Mutating an antibody against a SnoaL-like protein

The target, a SnoaL-like domain-containing protein from Hyphomicrobiales: MSGRLTIEKVLGAVDAYISGVARQDREALIRLFAGTAHITGIDEGTMVSVPRDRWIEAVCAPERAGAGSLDYRITSLDVAETVAVVVVRTFYGSFAYADVLTLLGEQDAVRVTGKTFHQYDATADQTPDLLI

The starting antibody Fv: VH: DVQLQESGPSLVKPSQTLSLTCSVTGDLILLRPWSWIRKFPGNRLEYMGFVMVSGGAEYNPSLKSRISITRDTSKNQYYLDLNSVTTEDTATYYCANNPFTYWGQGTLVTVSA VL: DIVLTQSPATLSVTPGNSVSLSCRASQSVSNFLHWYQQKSHESPRLLIKYRSTLLSGIPSRFSGSGSGTDFTLSINSVETEDFGMYFCQQRRSFPQTFGGGTKLEIK

Folding the sequences together gives this model.
């Protein structure tokens, strides 16, 4: 079936997400995230829902160079035909996160249709437990 | 409890390939990146590279095309291959998870004729 | 690559005294600066992440400060188990780089 996701394609999308943020690769993030995607969560006490392009502009801003980390860990992954969900523990700035990514397979491409995140308290031990 | 252990030869001749294995217990290597670091005589540490969850790898540019980091998820192991070694590659080699909270014990590899 | 310069190379101290170890970066690393301890015949141990956050189980006599290009690891009232090598590491830019280390030894 055209657009069928595999674990391999989902893992590739996770790598593209992590690398795109860490390297501030605007074009890679545009290719990965659907144009209608939102990034939603509680950011230091305030709920935000940021459209893809504004989120990309924010993470790719020159003053945020080095904020994205190549440290990450998948804690949950489920694939159902053309859709998937993956939960990834990530680091950005001085905070740790649980990022929930929803994915859709489109022909030969994988798109992130949304990211919902939890931000951990910066004052706590933020070395995430190796949850599996 | 995550544990990492390096294994491989302790002596390698110049121009050969240095090959090391990291065996991981207490975590699945599929789910996160895993790194190789080395410590030279004189206490200089060098980050060598890591393997990502897709199986792709990223390498320190100083090692160029001499380095390969791969994995076997069925054995829960990942590997370092360093080609065309010289005596300057003599070092203690460590495997570690990417936030470097867990390290192997290290293995000294001497490159000598 | 970002170069980290640690000073002094060797620091001799009598247990009970306090010390400060310096790490200077060739360009700003913001707060993406981490500290490791390595004792003889052991693997490195992460002490402090992101300039000043102590890892669980690290004694409160350790602290980190600084920002940008100048960073300090402080040990208040050095204990005998603190002797060994201390390395700083930046993780702002790939490849991550380490300082040359400071050896803390008994005077």
């Amino acid at each position: 079936m055209s657009g069928r996701l595999t674990i391999e394609k989902v893992l590739g999308a996770v790598d593209a997400y992590i690398s795109g943020v860490a390297r501030q690769d605007r074009e890679a993030l545009i290719r990965l995230f659907a144009g209608t995607a939102h990034i939603t969560g509680i950011d230091e006490g305030t709920m935000v829902s940021v459209p893809r392009d504004r989120w990309i502009e924010a993470v790719c801003a020159p003053e945020r160079a080095g904020a994205g980390s190549l440290d990450y860990r998948i804690t949950s992954l489920d694939v159902a035909e053309t859709v998937a969900v993956v939960v990834v523990r990530t680091f950005y700035g001085s905070f740790a996160y649980a990022d929930v990514l929803t994915l859709l397979g489109e022909q030969d491409a994988v798109r992130v249709t949304g990211k919902t995140f939890h931000q951990y308290d910066a004052t706590a031990d933020q070395t995430p437990d190796l949850l599996i | 409890d995550v544990q990492l252990q390096e294994s491989g030869p302790s002596l390698v001749k110049p121009s050969q390939t240095l090959s090391l294995t990291c065996s991981v217990t207490g975590d699945l290597i599929l789910l996160r990146p895993w790194s190789w670091i080395r410590k030279f005589p004189g206490n200089r540490l060098e980050y060598m590279g890591f393997v990502m969850v897709s199986g792709g790898a990223e390498y320190n540019p100083s090692l160029k095309s001499r380095i390969s980091i791969t994995r076997d998820t069925s054995k829960n192991q990942y590997y370092l291959d360093l080609n065309s070694v010289t005596t300057e590659d003599t070092a203690t080699y460590y495997c570690a998870n990417n936030p470097f909270t867990y390290w192997g014990q290290g293995t000294l590899v001497t490159v000598s004729a | 690559d970002i170069v980290l310069t640690q000073s002094p190379a060797t620091l001799s101290v009598t247990p009970g005294n306090s010390v400060s170890l310096s790490c200077r970066a060739s360009q700003s690393v913001s707060n993406f600066l981490h500290w490791y301890q390595q004792k003889s015949h052991e693997s490195p141990r992460l002490l402090i992440k992101y300039r000043s956050t102590l890892l669980s189980g690290i004694p409160s006599r350790f602290s980190g400060s600084g920002s940008g290009t100048d960073f300090t690891l402080s040990i208040n009232s050095v204990e005998t188990e603190d002797f060994g090598m201390y390395f700083c590491q930046q993780r702002r830019s790939f490849p991550q780089t380490f300082g040359g280390g400071t050896k803390l030894e008994i005077k």

At the start, the heavy chain met the target's helical residues Leu11, Asp15 and Arg23, along with a loop-to-strand stretch from Leu70 to Ile74. The light chain covered the loop at Ala65 to Ala67 and also reached Asp71 and Gly93. Numbering is sequential along each chain. Antibody residues are always marked heavy or light, and unmarked residues belong to the target. All structures and binding outcomes here were computed, and none was measured.

1. For the heavy P99A variant, we'd expect far stronger binding than for the starting design. In CDR-H3, proline had only grazed Asp71, whereas alanine packed against it. The pose shifted, giving up the light Arg91 salt bridge to Asp71 and some packing on Leu11 and Asp15. Removing the rigid ring may have let the loop settle better. This candidate became the running best.

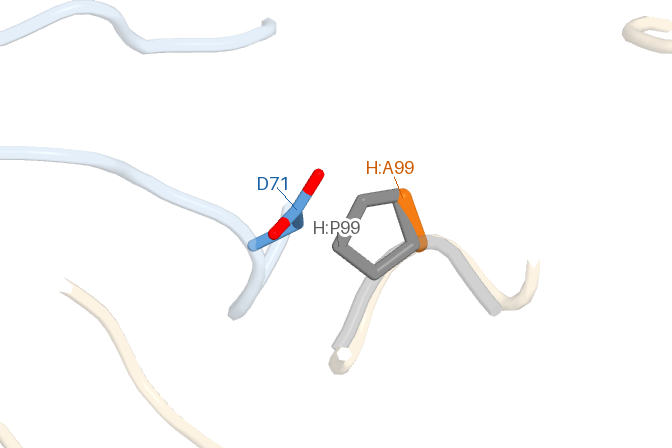
Heavy P99A beside Asp71, with the old side chain in gray, the new one in orange and the target in blue. In every panel, a dashed line is a polar contact in that particular model; a bond that most other predictions lack is treated as absent in the text.

2. Where heavy D27S was made, predicted affinity was roughly preserved. The CDR-H1 aspartate had formed a salt bridge with Arg73, while serine found no lasting partner. Heavy Ser54 regained its packing on Asp15. The bridge therefore looked dispensable, but the mutation was not kept.

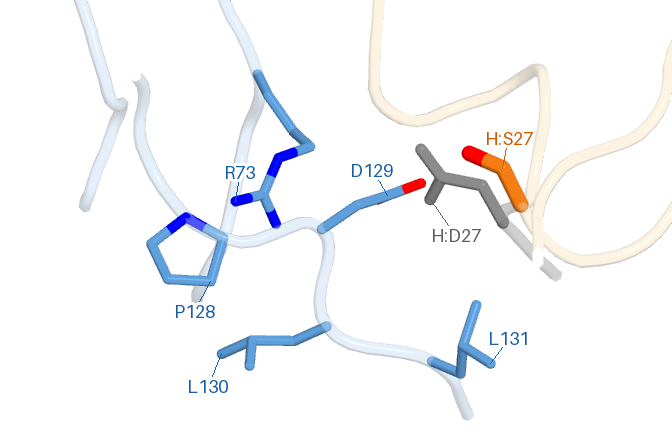
Heavy D27S with Arg73 and the stretch from Pro128 to Leu131.

3. The candidate bearing heavy L30K, heavy P33V and light R92S was predicted to stick far worse than the running best. Heavy Leu30 had brushed Leu11, heavy Pro33 had rested on Tyr72, and light Arg92 had hydrogen-bonded to the Ala65 backbone. No reliable pose emerged, so the new contacts were unknown and the damaging mutation could not be identified.

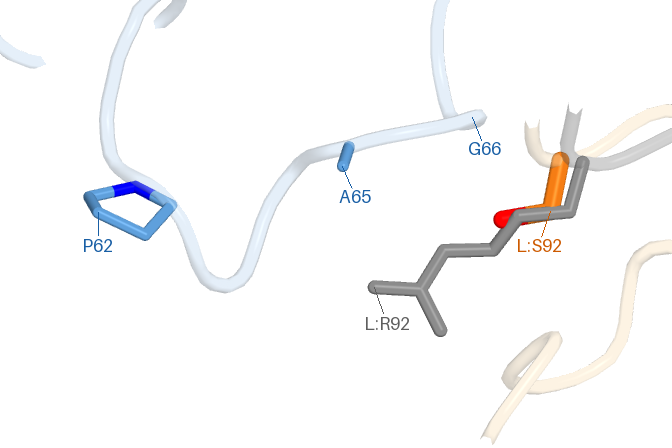
Light R92S near Pro62, Ala65 and Gly66.

4. The heavy G26W, heavy L31W and light F32V mutant should, by the prediction, bind less avidly than the running best. Heavy position 26 made no steady contact either way, and heavy Trp31 kept leucine's packing and backbone hydrogen bond with Ile74. Light Phe32 had covered Gly66, Ala67 and Gly93, but valine reached only Gly66. Glycines leave backbone exposed for a flat ring to lie on, so losing the ring was a plausible cause.

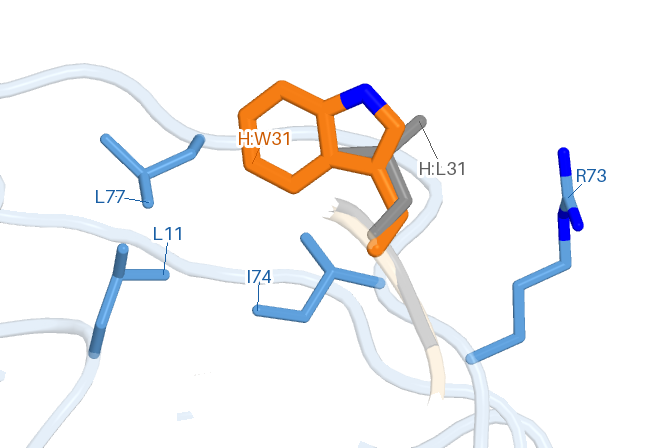
Heavy L31W among Leu11, Arg73, Ile74 and Leu77.

5. With heavy G26L, heavy A99K and light Y50H, we'd expect much weaker binding than the running best's. Heavy Leu26 stayed out of contact. Heavy Lys99 packed on Asp71, as alanine had, and on Phe91, but formed no salt bridge. Light Tyr50 had hydrogen-bonded to the Gly93 backbone and packed on Gly93 and Ser94, while histidine hardly reached Gly93. Either an unpaired charge or the shorter ring could have been costly.

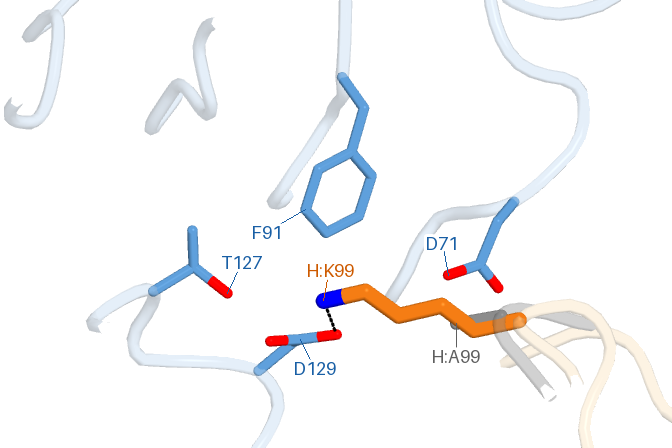
Heavy A99K with Asp71, Phe91, Thr127 and Asp129.

6. Where heavy D27Y, heavy V53W and light F32S were made, modelled affinity fell steeply, and the complex could not be placed with confidence. Heavy Asp27 had paired with Arg73, and light Phe32 had covered the glycine-rich patch. Heavy Val53 had nestled among Leu11, Tyr72 and Ile74, where tryptophan may simply have been too large.

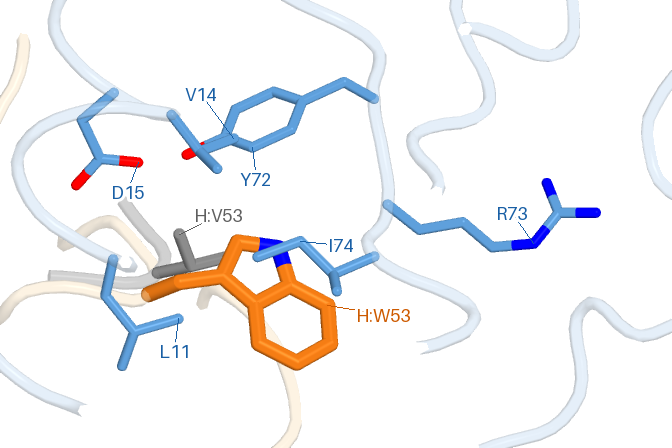
Heavy V53W among Leu11, Val14, Asp15, Tyr72, Arg73 and Ile74.

7. The candidate bearing heavy S54T, heavy N98Y and light S56R was predicted to hold the target far worse than the running best. Heavy Ser54 had hydrogen-bonded to Asp15 and heavy Asn98 to the Leu70 backbone, while light Ser56 had only skimmed Asp125. Larger side chains might have crowded those hydrogen bonds, but there was no dependable pose to check.

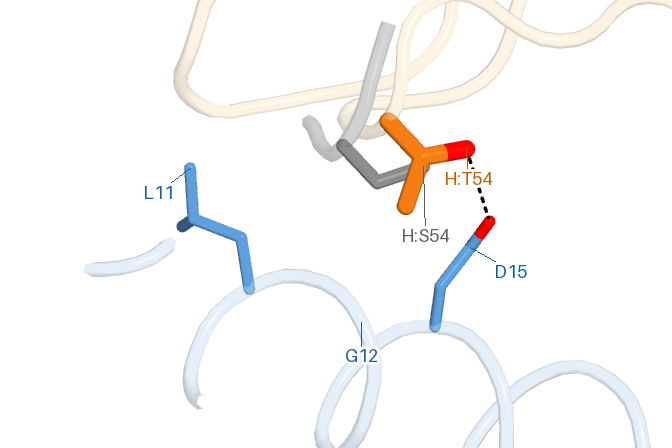
Heavy S54T beside Leu11, Gly12 and Asp15.

8. The heavy M52N mutant was expected to bind less avidly than the running best. In CDR-H2, methionine had packed on Asp15. Asparagine did so too and added a hydrogen bond, while heavy Arg32 gained a salt bridge to Asp71. The contacts alone did not explain the loss, though new polar bonds often fail to repay the cost of shedding water.

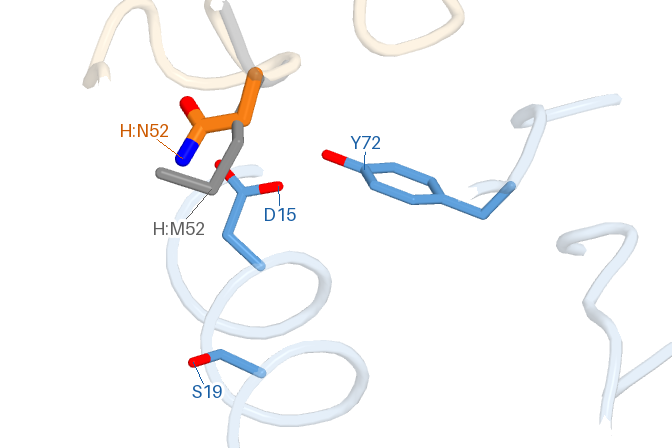
Heavy M52N near Asp15, Ser19 and Tyr72.

9. For heavy L31I, heavy S54A and light S56F together, we'd expect binding on par with the running best's. Heavy Ile31 kept the Ile74 contacts and added packing on Arg73. Heavy Ala54 lost the hydroxyl's bond to Asp15, but retained the backbone bond and packed on Leu11. Light Phe56 lay along Gln126 to Pro128, with a backbone bond to Gln126. Gains and losses may have cancelled, and nothing was carried forward.

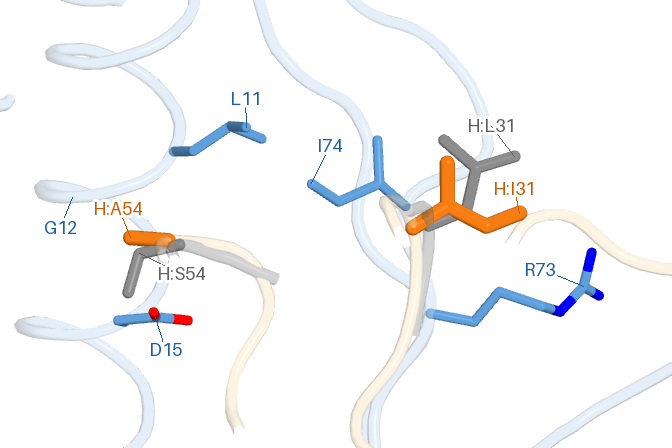
Heavy L31I and S54A with Leu11, Gly12, Asp15, Arg73 and Ile74.

10. Where light T53I, R92F and F94L were made, predicted affinity climbed. Light Phe92 gave up arginine's hydrogen bond to Ala65 but still packed on Ala65 and Gly66. Light Leu94 took over the contact with Leu70, and light Ile53, like threonine, remained marginal near Ala122. An uncharged ring may have suited the flat loop, although no mutation was tested alone. All three entered the running best.

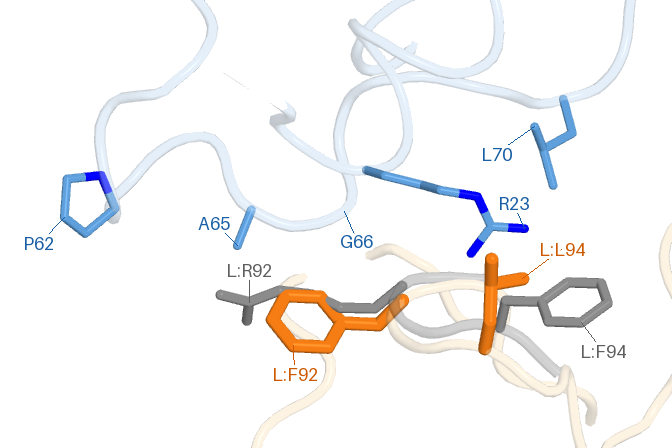
Light R92F and F94L with Arg23, Pro62, Ala65, Gly66 and Leu70.

11. The candidate bearing heavy M52K, E58Y and N98M was predicted to stick far worse than the running best, and it yielded no trustworthy pose. Heavy Met52 had packed on Asp15, heavy Glu58 had paired with Arg23, and heavy Asn98 had bonded to the Leu70 backbone. Tyrosine lacks the charge for that salt bridge and methionine lacks the amide for that hydrogen bond, so several losses may have added up.

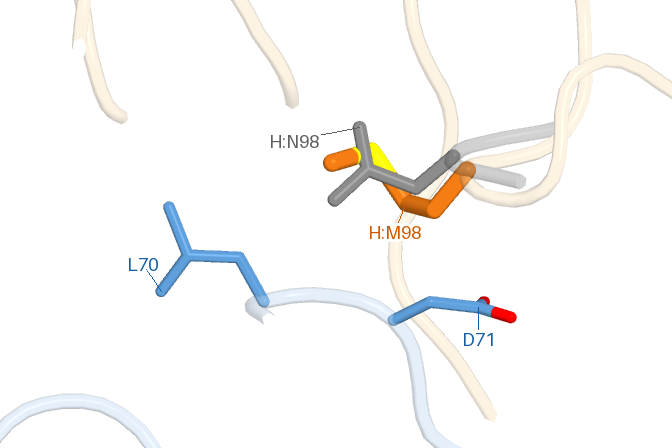
Heavy N98M laid onto the earlier design's pose, beside Leu70 and Asp71.

12. The heavy L30I, light R91K and light Q96E mutant should, on the modelling, bind more avidly than the running best. Heavy Ile30 packed on Leu11, which leucine had only brushed. Light Lys91 formed a salt bridge with Asp71, where arginine had merely grazed Gly66. Light position 96 still made no steady contact. CDR-H3 also engaged further: heavy Asn98 bonded to Asp71, heavy Asn97 bonded to the Ile132 backbone, and heavy Ala99 packed on Ile132. These gains apparently outweighed the loss of the heavy Asp27 salt bridge, and the set became the running best.

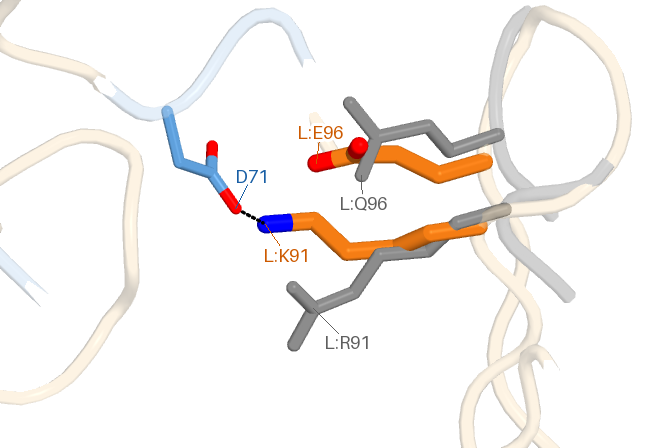
Light R91K and Q96E with Asp71.

13. For heavy R32W, heavy E58D and light L54D, we'd expect about the same binding as the running best's. Heavy Trp32 removed a positive charge from beside Arg73 and packed on Arg73 and Ile132. Heavy Asp58 kept the Arg23 salt bridge, and light Asp54 just reached Ala124. Asp71 gained a bridge from light Lys49 but lost its bond to heavy Asn98. The trades seemed to balance, and the running best stood.

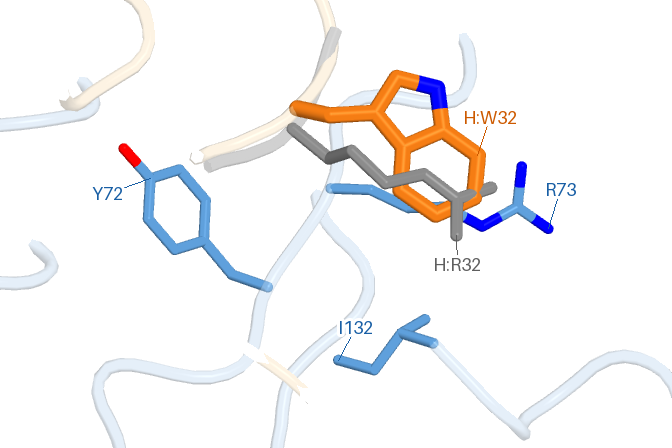
Heavy R32W with Tyr72, Arg73 and Ile132.

14. Where heavy P33L, heavy S54G and light K49I were made, computed affinity dropped sharply. Heavy Leu33 still packed on Tyr72 and added Leu70. Heavy Gly54 kept only its backbone bond to Asp15, and light Ile49 lost lysine's faint touch on Phe91. Heavy Val53 left Ile74, while heavy Asn97 and Asn98 lost their bonds to the target's backbone. Removing a proline and adding a glycine may have loosened the loops.

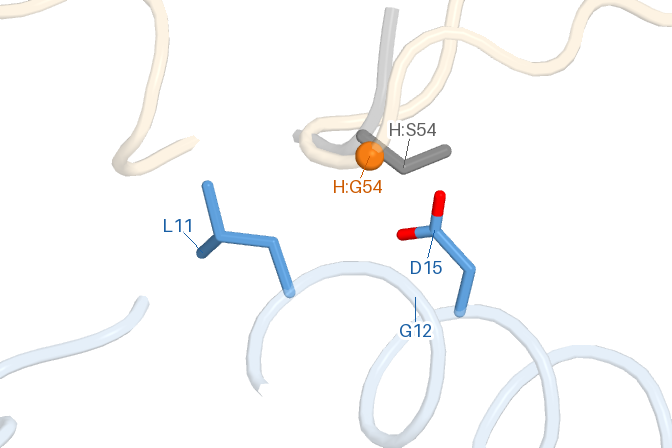
Heavy S54G beside Leu11, Gly12 and Asp15.

15. The candidate bearing heavy F50R, light K91P and light L94G was predicted to hold on far worse than the running best. Heavy Phe50 and light Leu94 had both packed on Leu70, and light Lys91 had paired with Asp71. The new pose was too uncertain to read, but stripping neighboring target residues of their hydrophobic and charged partners was a likely cause.

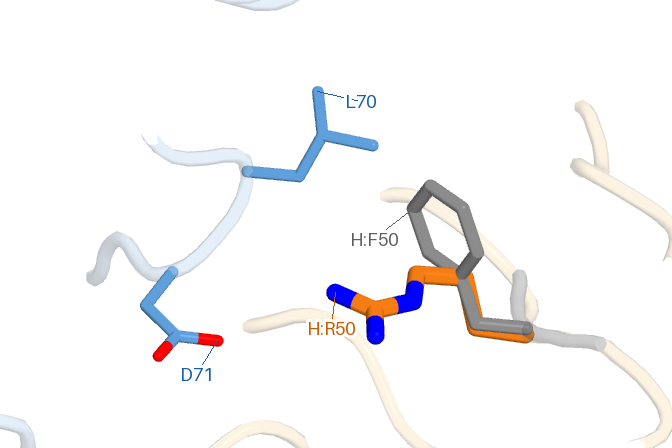
Heavy F50R near Leu70 and Asp71.

16. The heavy L31F, light K49W and light K91N mutant was expected to bind far less avidly than the running best. Heavy Phe31 preserved the Ile74 contacts, and light Trp49 traded a faint touch on Phe91 for packing on Pro128. Light Asn91, shorter and uncharged, lost the Asp71 salt bridge. The pose shifted, and the CDR-H3 contacts gained in candidate 12 disappeared, suggesting that the lysine had helped hold that arrangement.

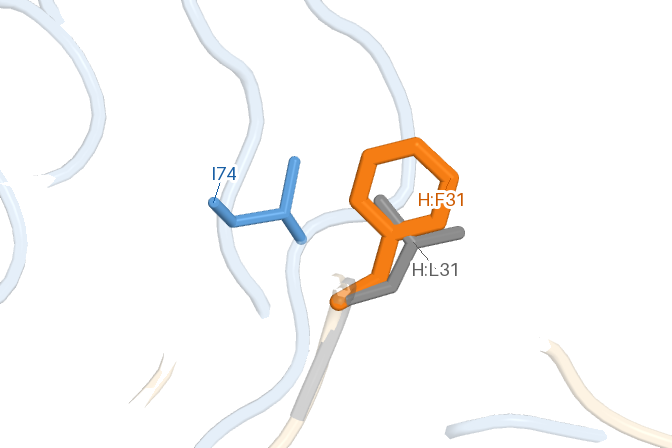
Heavy L31F against Ile74.

The best design overall was candidate 12, predicted to bind far more strongly than the start, with a confidently modelled interface. It carried heavy L30I and P99A, plus light T53I, R91K, R92F, F94L and Q96E.

Its sequence: VH: DVQLQESGPSLVKPSQTLSLTCSVTGDLIILRPWSWIRKFPGNRLEYMGFVMVSGGAEYNPSLKSRISITRDTSKNQYYLDLNSVTTEDTATYYCANNAFTYWGQGTLVTVSA VL: DIVLTQSPATLSVTPGNSVSLSCRASQSVSNFLHWYQQKSHESPRLLIKYRSILLSGIPSRFSGSGSGTDFTLSINSVETEDFGMYFCQQKFSLPETFGGGTKLEIK

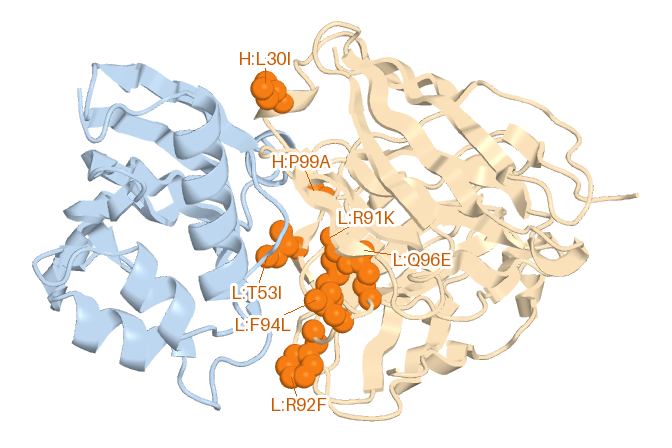
The final complex, with the target in pale blue, the antibody in pale orange and the side chains that differ from the start as orange spheres.

The predictions favored a binder built around the target's Leu70 to Ile74. Near Asp71, they preferred alanine at heavy 99, the only gain traced to a single mutation, alongside asparagine at heavy 98 and lysine at light 91. Leu70 was met by hydrophobic side chains at heavy 50 and light 94, and Tyr72 by heavy Pro33 and a compact heavy Val53. The backbone bond from heavy 31 to Ile74 survived every hydrophobic replacement tried.

Around that core, the favored design put isoleucine at heavy 30 against Leu11, methionine at heavy 52 and a small side chain at heavy 54 against Asp15, and an acid at heavy 58 opposite Arg23. Aromatic rings at light 32, 50 and 92 covered the loops around Gly66 and Gly93, and CDR-H3 reached Leu131 and Ile132. The heavy Asp27 salt bridge appeared optional.

The predictions disfavored asparagine at heavy 52, despite its extra hydrogen bond. With less certainty, because these mutations came in groups, they also argued against bulk at heavy 53, 98 or 99, replacing heavy Pro33, shrinking light Phe32 or Tyr50, and removing the positive charge at light 91.